# Tuning an antibody Fv against serine acetyltransferase

The target is a bacterial serine acetyltransferase, an enzyme of cysteine biosynthesis. The site lies near the C-terminus of the sequence shown and consists mostly of loops and strands.

Target: MNVYKWYKVSRVLYEWKIPFIPGFITYLIRFIFGCYIPFSARIGKRTTLGYGGLGIVIHRRAIIGDNCIINAGVTIGGTSKKNNVPKLGDKVYVGTGAKILGPVSIGNNVVIGANAVVLKDIPDNCMVVGIPAKIVKTDINIDNYL

Starting binder: VH: QVQLQQSDAELVKPGASVKISCKASGYTFTSNIIHWAKQKPEQGLEWIGYIAVSDGEIKYNEKFKGKATLTADKSSSTAYMQLNSLTSEDSAVYFCKRSGKDHWGQGTTLTVSS VL: DIQMTQSPASLSVSVGETVTITCRASENTDLEIAWYQQKQGKSPQLLVYASNKLADGVPSRFSGSGSGTQYSLKINSLQSEDFGSYYCQHLGDTPHTFGGGTRLEIK

The two are predicted to dock like this:
């Protein structure tokens, strides 16, 4: 059973307003898989949590679209005292260890390189790498990376 | 519907400056990259550069550094290209284009005449 | 900078004929090639992206091919609405240079 299915069960129960059980599942996910994938985050269909989610940390209010790949060690988090949190579009590839921090919007069809640190909004159809992340390609064909 | 509306044609004298606008509608302006291109009459297209509206990152074709300055205004959803020290070689149609498959502005004709 | 050499510069052909336009890049562009059609007085319009993928709404008589440094656009069974100018562009490392263009005139 993969970690996304565990998350999805917790999310469905949360949407049905079942108390306590969604939080317990989030706790079990952390204990069993070594990741933080909370029931309150919105994670779209067919999105893959790589390597069983190992080391992934997702903010409890994060929004992640459909058909994404979130690899191991990725952090999708907010910054202190800011109400807005990361929002990822559809078909986003997040490389191993990347950090997406603060109230940033990631467009559709985006590749985020391994260990990149994303602190600003990322437009559609591009590849970003580095610390801090900078655009290295525009107008990419995302199907080459998913 | 995505639309890029460029400013009207300009007739200017040599040595002047001009600022061409490209107003975006029908999508989130900050989610895209705006490219600029030049086309002289009966000649090919030249890529000028791009601006990533989200963080202000700009790349120029080296040929146009010093000639063109790219900016964007998030509040009005408008990208701008300023052309300085105009000569007759700058007479052309200028296009803006959204990054992605098929969204071009209608073009802005610049005529530099003495 | 990657240079794009497009040929031929112009063609006069009849409706129903098959046309091939080529672009040669000075360096490998890794299939990041776009082809555009431009009618006189209009903006360019995308025909092909990623060297061989048709843009939405483009008739199947258009096709792209190529790899490495050599790319082509083929138009089968030419129609009267296909006349105009055609450009290739690479979308690899900046600058994203265009080919010199091909003016397609229909006899």
């Amino acid at each position: 059973m993969n970690v996304y299915k565990w998350y999805k069960v917790s999310r469905v129960l949360y949407e049905w307003k079942i108390p306590f059980i969604p939080g317990f599942i989030t706790y079990l996910i952390r204990f069993i898989f070594g990741c933080y994938i909370p029931f309150s985050a919105r994670i779209g269909k067919r999105t893959t949590l790589g390597y069983g989610g190992l080391g992934i940390v997702i903010h409890r209010r994060a929004i992640i679209g459909d058909n994404c790949i979130i690899n191991a060690g990725v952090t999708i988090g907010g910054t202190s005292k800011k109400n807005n949190v990361p929002k990822l579009g559809d078909k986003v590839y997040v490389g191993t260890g990347a950090k997406i921090l603060g109230p940033v919007s990631i467009g559709n069809n985006v590749v985020i390189g391994a260990n990149a640190v994303v602190l600003k909004d990322i437009p559609d159809n591009c590849m970003v790498v580095g610390i801090p992340a900078k655009i290295v390609k525009t107008d990419i064909n995302i199907d080459n990376y998913l | 519907q995505v639309q890029l509306q460029q400013s009207d044609a300009e007739l200017v004298k040599p040595g002047a400056s001009v600022k061409i606008s490209c107003k975006a509608s029908g999508y989130t302006f900050t989610s895209n990259i705006i490219h600029w291109a030049k086309q002289k009459p009966e000649q090919g297209l030249e890529w000028i550069g791009y601006i990533a509206v989200s963080d202000g990152e700009i790349k120029y074709n080296e040929k146009f550094k010093g000639k063109a300055t790219l900016t964007a205004d998030k509040s009005s959803s408008t990208a701008y290209m300023q052309l300085n020290s105009l000569t007759s070689e700058d007479s052309a149609v200028y296009f803006c284009k959204r990054s992605g498959k098929d969204h071009w502005g209608q073009g802005t004709t610049l005529t530099v005449s003495s | 900078d990657i240079q794009m050499t497009q040929s031929p510069a112009s063609l006069s052909v009849s409706v129903g004929e098959t046309v091939t336009i080529t672009c040669r890049a000075s360096e490998n562009t890794d299939l990041e090639i776009a082809w555009y059609q431009q009618k006189q007085g209009k903006s360019p319009q995308l025909l092909v992206y990623a060297s061989n993928k048709l843009a939405d709404g483009v008739p199947s008589r258009f096709s792209g091919s190529g790899s490495g440094t050599q790319y082509s656009l083929k138009i089968n069974s030419l129609q009267s609405e296909d006349f105009g100018s055609y450009y290739c562009q690479h979308l690899g490392d900046t600058p994203h240079t265009f080919g010199g263009g091909t003016r397609l005139e229909i006899k």

HC and LC denote the binder's heavy and light chains, each numbered sequentially; residues without a chain label belong to the target. All complexes here are modelled, and all outcomes are computed rather than measured.

At the start, D139 forms a salt bridge with HC K97 and hydrogen bonds with HC H35, HC S99 and the HC G100 backbone. HC I33 lies against P123 and T138, while LC E32 pairs with K137.

## Step 1

Q: Compare HC D55N with the starting design: which is predicted to bind more tightly?

A: The variant, by a wide margin. In CDR-H2, the aspartate only grazes K120. Asparagine rests against that lysine and hydrogen-bonds to the D121 backbone, while HC E57 gains contact with K134. The amide probably helps by supplying a donor and removing a negative charge near acidic D121. The substitution is kept.

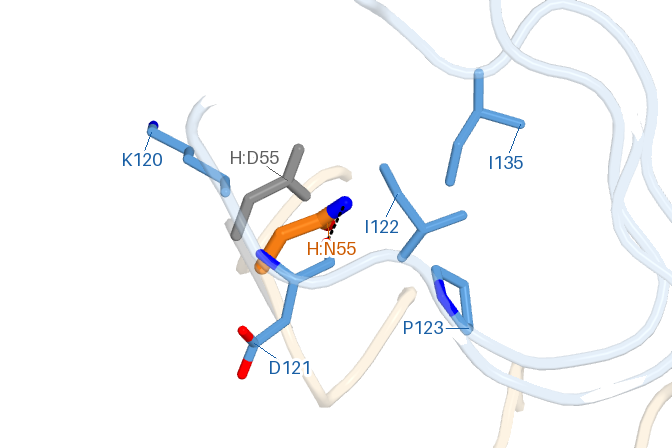
HC D55N near K120 and D121, with the old side chain gray, the new one orange and target residues blue. In every panel, a dashed line is a polar contact in that particular model; the description keeps to bonds found in a majority of the models.

## Step 2

Q: Do HC S99Q and LC L91H together favour or disfavour binding?

A: They disfavour predicted binding. In CDR-H3, glutamine reaches the backbones of D124, N125 and D139 but gives up serine's bond to the D139 side chain. In CDR-L3, histidine keeps leucine's contact with D139 and bonds to its backbone. Other LC residues gain bonds to T138, while HC H35 loses its bond to D139. The additions may not repay the disturbance around that carboxylate. Neither substitution is kept.

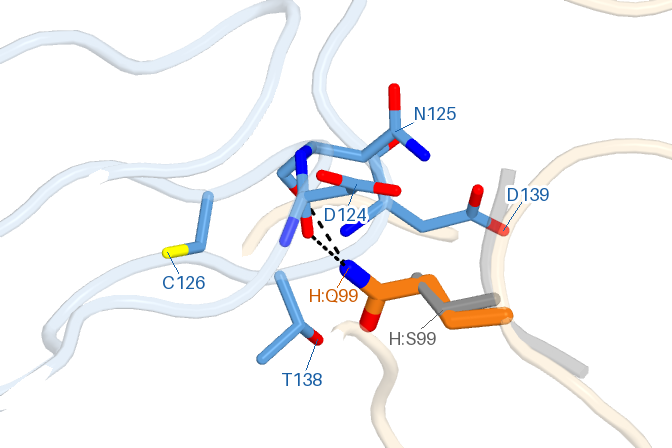
HC S99Q with D124, N125, T138 and D139.

## Step 3

Q: For HC N32I with HC S54P, in which direction does binding move, if at all?

A: Upward: predicted binding improves. In CDR-H2, proline settles against D121, I122 and P123, which serine only skims. HC position 32, in CDR-H1, brushes P123 before and after. A rigid ring fitting this target loop is a plausible explanation, though neither substitution is tested alone. Both carry forward.

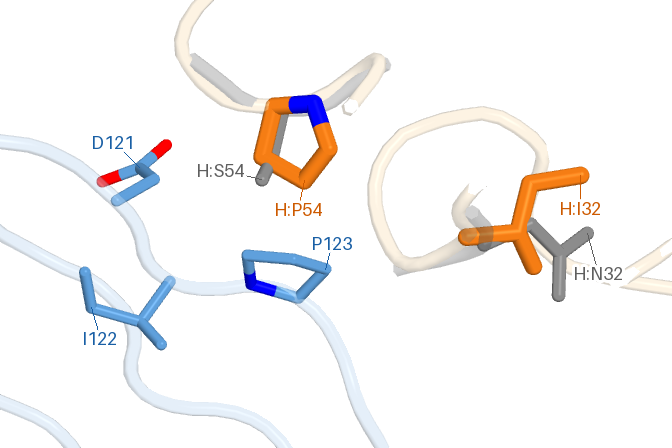
HC S54P and HC N32I with D121, I122 and P123.

## Step 4

Q: If you try HC S31R with HC E57A, what outcome would you anticipate?

A: Essentially no predicted change. In CDR-H1, arginine retains the backbone hydrogen bond with D124 and adds packing there. In CDR-H2, alanine loses glutamate's contacts with K134 and I135, including a bond to the I135 backbone. HC S99 also loses a bond to D139. Gains and losses may cancel, or each may be small. The best design so far stands.

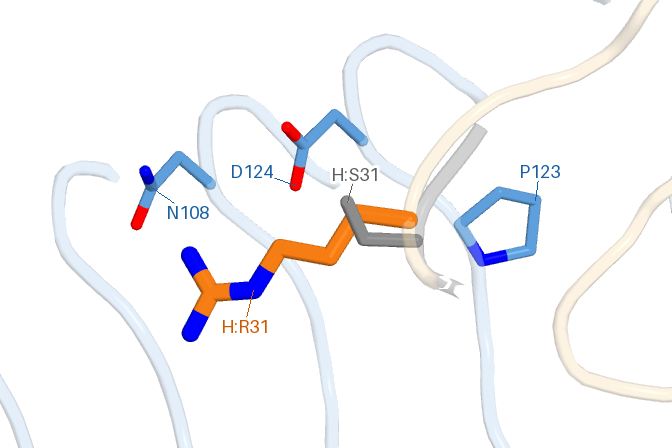
HC S31R with N108, P123 and D124.

## Step 5

Q: Is a variant with HC Y50V and HC N55I expected to keep, gain or lose binding?

A: It is expected to lose a great deal. In CDR-H2, valine lacks tyrosine's contact with T138. Isoleucine lies against K134 and I135 instead of K120, and cannot make asparagine's bond to D121. HC S31 loses its backbone bond with D124 and HC P54 leaves P123, although LC K53 gains a salt bridge to D143. A looser hold on the K120–D124 loop probably matters most. Both substitutions are dropped.

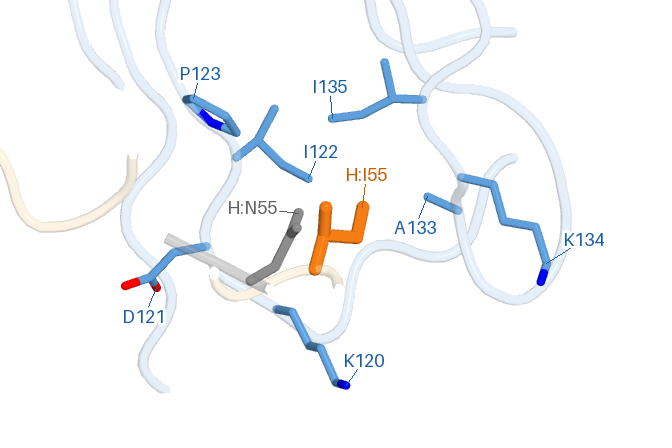
HC N55I with K120, D121, K134 and I135.

## Step 6

Q: Compare LC L91S with the best design so far: which binds more tightly in the model?

A: Neither; they look equivalent. Leucine leans on D139, whereas the smaller serine only brushes T138 and D139. HC S99 again loses a bond to D139, suggesting that both this bond and the leucine contact can be spared. Leucine stays.

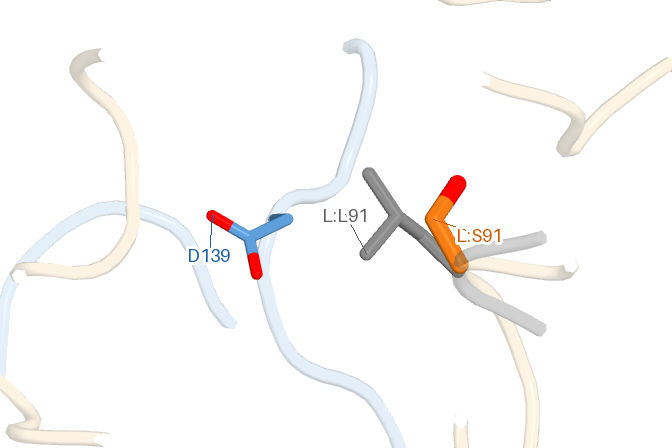
LC L91S with D139.

## Step 7

Q: Does HC Y50F with HC S99W favour or disfavour binding?

A: The pair disfavours computed binding. Phenylalanine preserves the T138 contact and adds I135. Tryptophan trades serine's hydrogen bond to D139 for packing against N125 and D139, while the HC G100 bond and LC L91 contact with D139 disappear. The bulky ring may crowd the aspartate's partners. Neither substitution is retained.

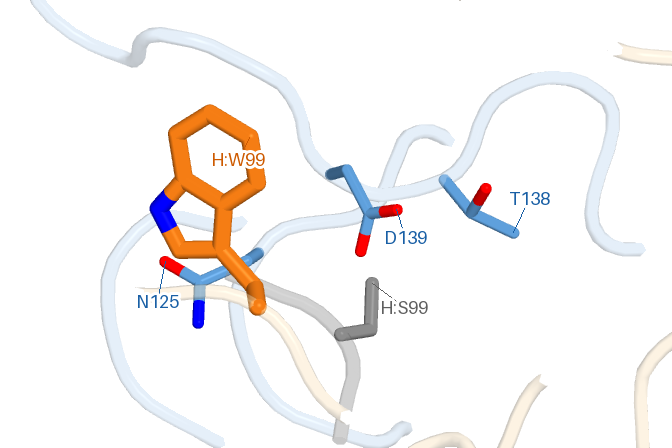
HC S99W with N125, T138 and D139.

## Step 8

Q: For HC I33F with HC E57D, what is the direction of any change?

A: Downward: modelled binding deteriorates. In CDR-H1, phenylalanine adds C126 and I135 to isoleucine's contacts. The shorter aspartate leaves K134 and I135 for a salt bridge with K120. Meanwhile, HC H35 loses contact with T138, and HC S99 a bond to D139. The ring may displace its neighbours, or the redirected acid may be costly. Both are discarded.

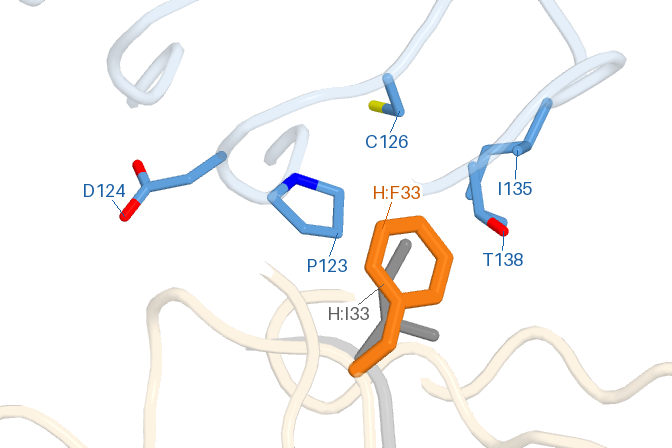
HC I33F with P123, C126, I135 and T138.

## Step 9

Q: If you try HC G100A, what would you anticipate?

A: Essentially no change in predicted binding. This CDR-H3 residue bonds to D139 through its backbone, which alanine also does. The added methyl group meets N125, apparently fitting without benefit. Glycine stays.

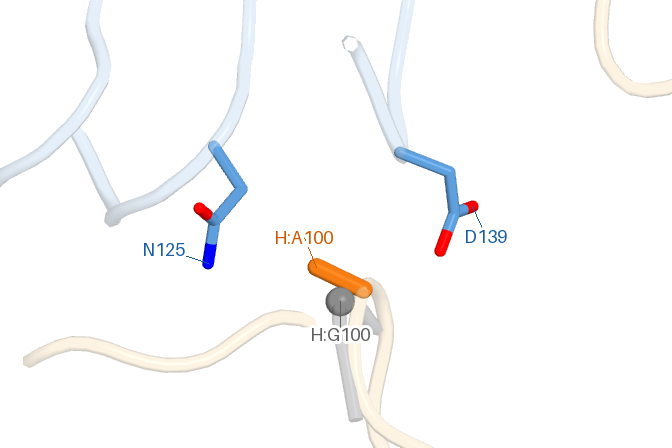
HC G100A with N125 and D139.

## Step 10

Q: Should HC E57H with LC H96Q keep, gain or lose binding?

A: It is predicted to lose binding. HC H57 only grazes I135, giving up glutamate's packing and hydrogen bond along the K134–I135 strand. In CDR-L3, glutamine turns a faint T138 contact into hydrogen bonds with T138 and D139. New polar contacts must repay the cost of shedding water, so either substitution could contribute. Neither is kept.

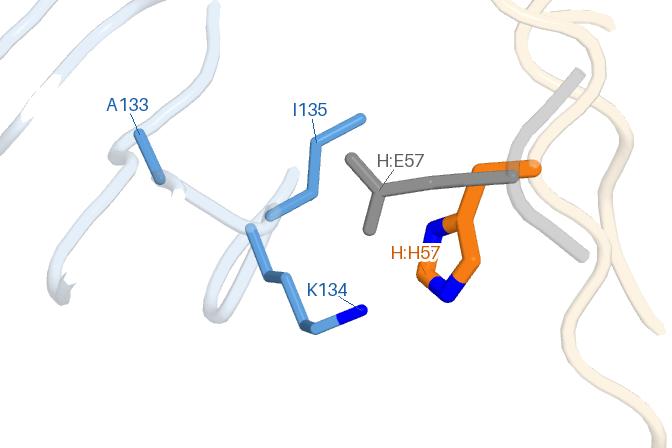
HC E57H with A133, K134 and I135.

## Step 11

Q: Compare LC S51A plus LC T94F with the best design so far: which is predicted to bind more tightly?

A: The variant. LC position 51, in CDR-L2, has no lasting target contact with either side chain. In CDR-L3, threonine likewise has none, while phenylalanine lightly brushes V136, K137 and T138. The ring might shelter the interface edge, but such faint contacts do not explain the gain. Both substitutions carry forward.

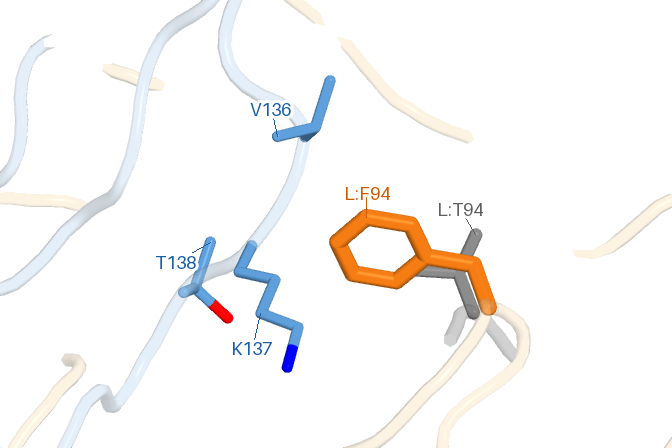
LC T94F with V136, K137 and T138.

## Step 12

Q: Do HC S99Q and LC E32W together favour or disfavour binding?

A: They strongly disfavour predicted binding. Glutamine bonds to the N125 backbone and lies against T138 and D139, but the bonds from HC S99 and HC H35 to D139 vanish. In CDR-L1, tryptophan exchanges the K137 salt bridge for contact with I140 and Y145. Disturbing two polar anchors at once may explain the large drop. Both are rejected.

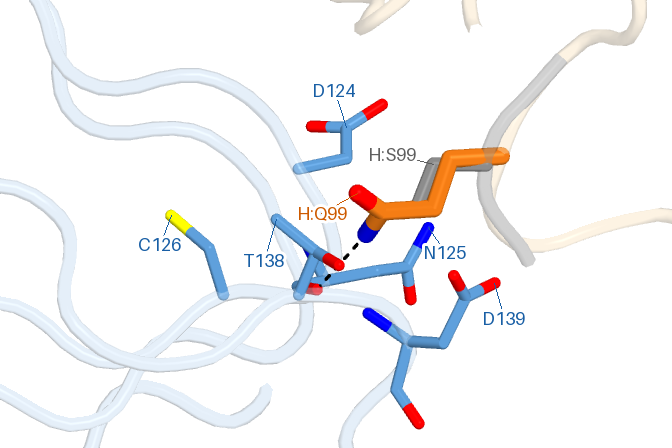
HC S99Q with N125, T138 and D139.

## Step 13

Q: For HC E57V with HC G100A, which way does binding shift, if at all?

A: Downward, in the prediction. Valine loses glutamate's hold on K134 and I135. Alanine keeps the backbone bond to D139 and touches N125 and D139. Since HC G100A alone is neutral in step 9, valine is the likelier cause. Lost contacts are an incomplete explanation, however, because step 4 loses them without net cost. Neither substitution is kept.

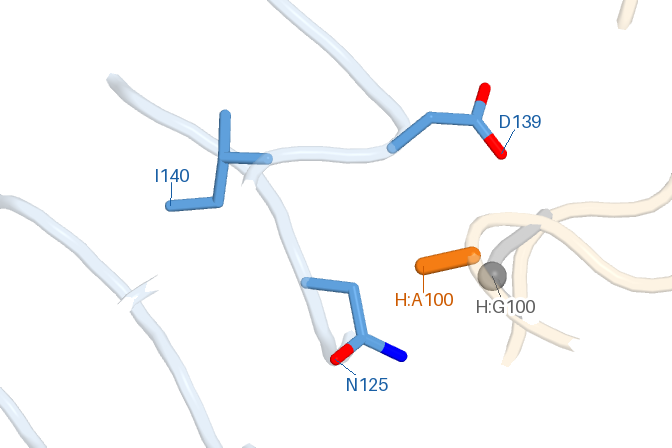
HC G100A with N125, D139 and I140.

## Step 14

Q: If you try HC Y50L with HC G100S, what outcome would you anticipate?

A: Little change in computed binding. Leucine only skims T138, where tyrosine sits closely. Serine preserves the backbone bond to D139 and meets N125. HC H35 loses its D139 bond, perhaps offset by new CDR-H2 contacts with I122, P123 and the I135 backbone. The best design so far stands.

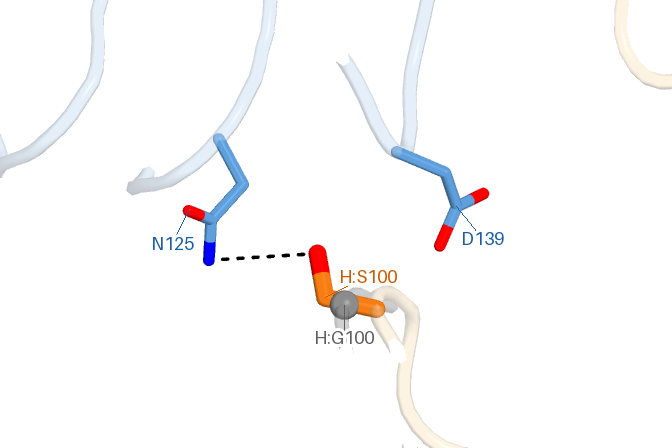
HC G100S with N125 and D139.

## The resulting design

The overall best comes from step 11 and carries HC N32I, HC S54P, HC D55N, LC S51A and LC T94F. It is predicted to bind far better than the start, with a confidently modelled interface.

Final binder: VH: QVQLQQSDAELVKPGASVKISCKASGYTFTSIIIHWAKQKPEQGLEWIGYIAVPNGEIKYNEKFKGKATLTADKSSSTAYMQLNSLTSEDSAVYFCKRSGKDHWGQGTTLTVSS VL: DIQMTQSPASLSVSVGETVTITCRASENTDLEIAWYQQKQGKSPQLLVYAANKLADGVPSRFSGSGSGTQYSLKINSLQSEDFGSYYCQHLGDFPHTFGGGTRLEIK

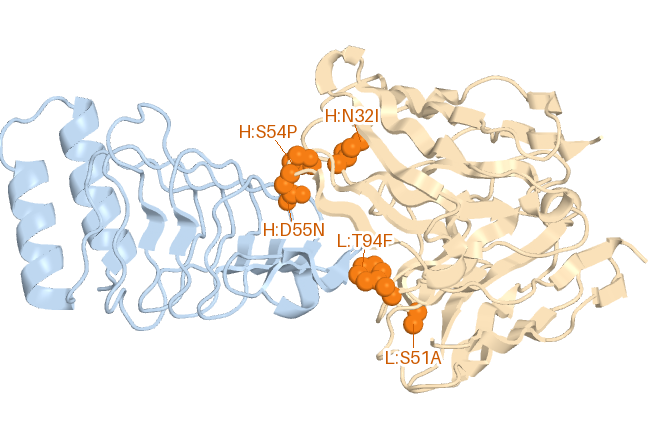
The final complex, with the target pale blue, the binder pale orange and side chains that differ from the start as orange spheres.

## What this target wants

Along the K120–D124 loop, the predictions favour a neutral hydrogen-bond donor, HC N55, which gives the clearest gain. They also favour the compact HC P54, tested together with HC I32. HC I33 spans P123 and T138, while HC S31 and HC R98 hold D124.

Around D139, they favour a polar cradle of HC H35, positively charged HC K97, small HC S99 and the HC G100 backbone. On the neighbouring strand, the favoured design keeps HC E57 against K134 and I135, and LC E32 paired with K137. LC A51 and LC F94 help as a pair, for unclear reasons.

Small replacements appear tolerated at HC 100 and LC 91, and HC 50 need not always be aromatic. The predictions argue against enlarging HC S99 or HC I33, placing hydrophobic side chains at HC 55 or LC 32, and putting aspartate, histidine or valine at HC 57, though each warning rests on paired substitutions.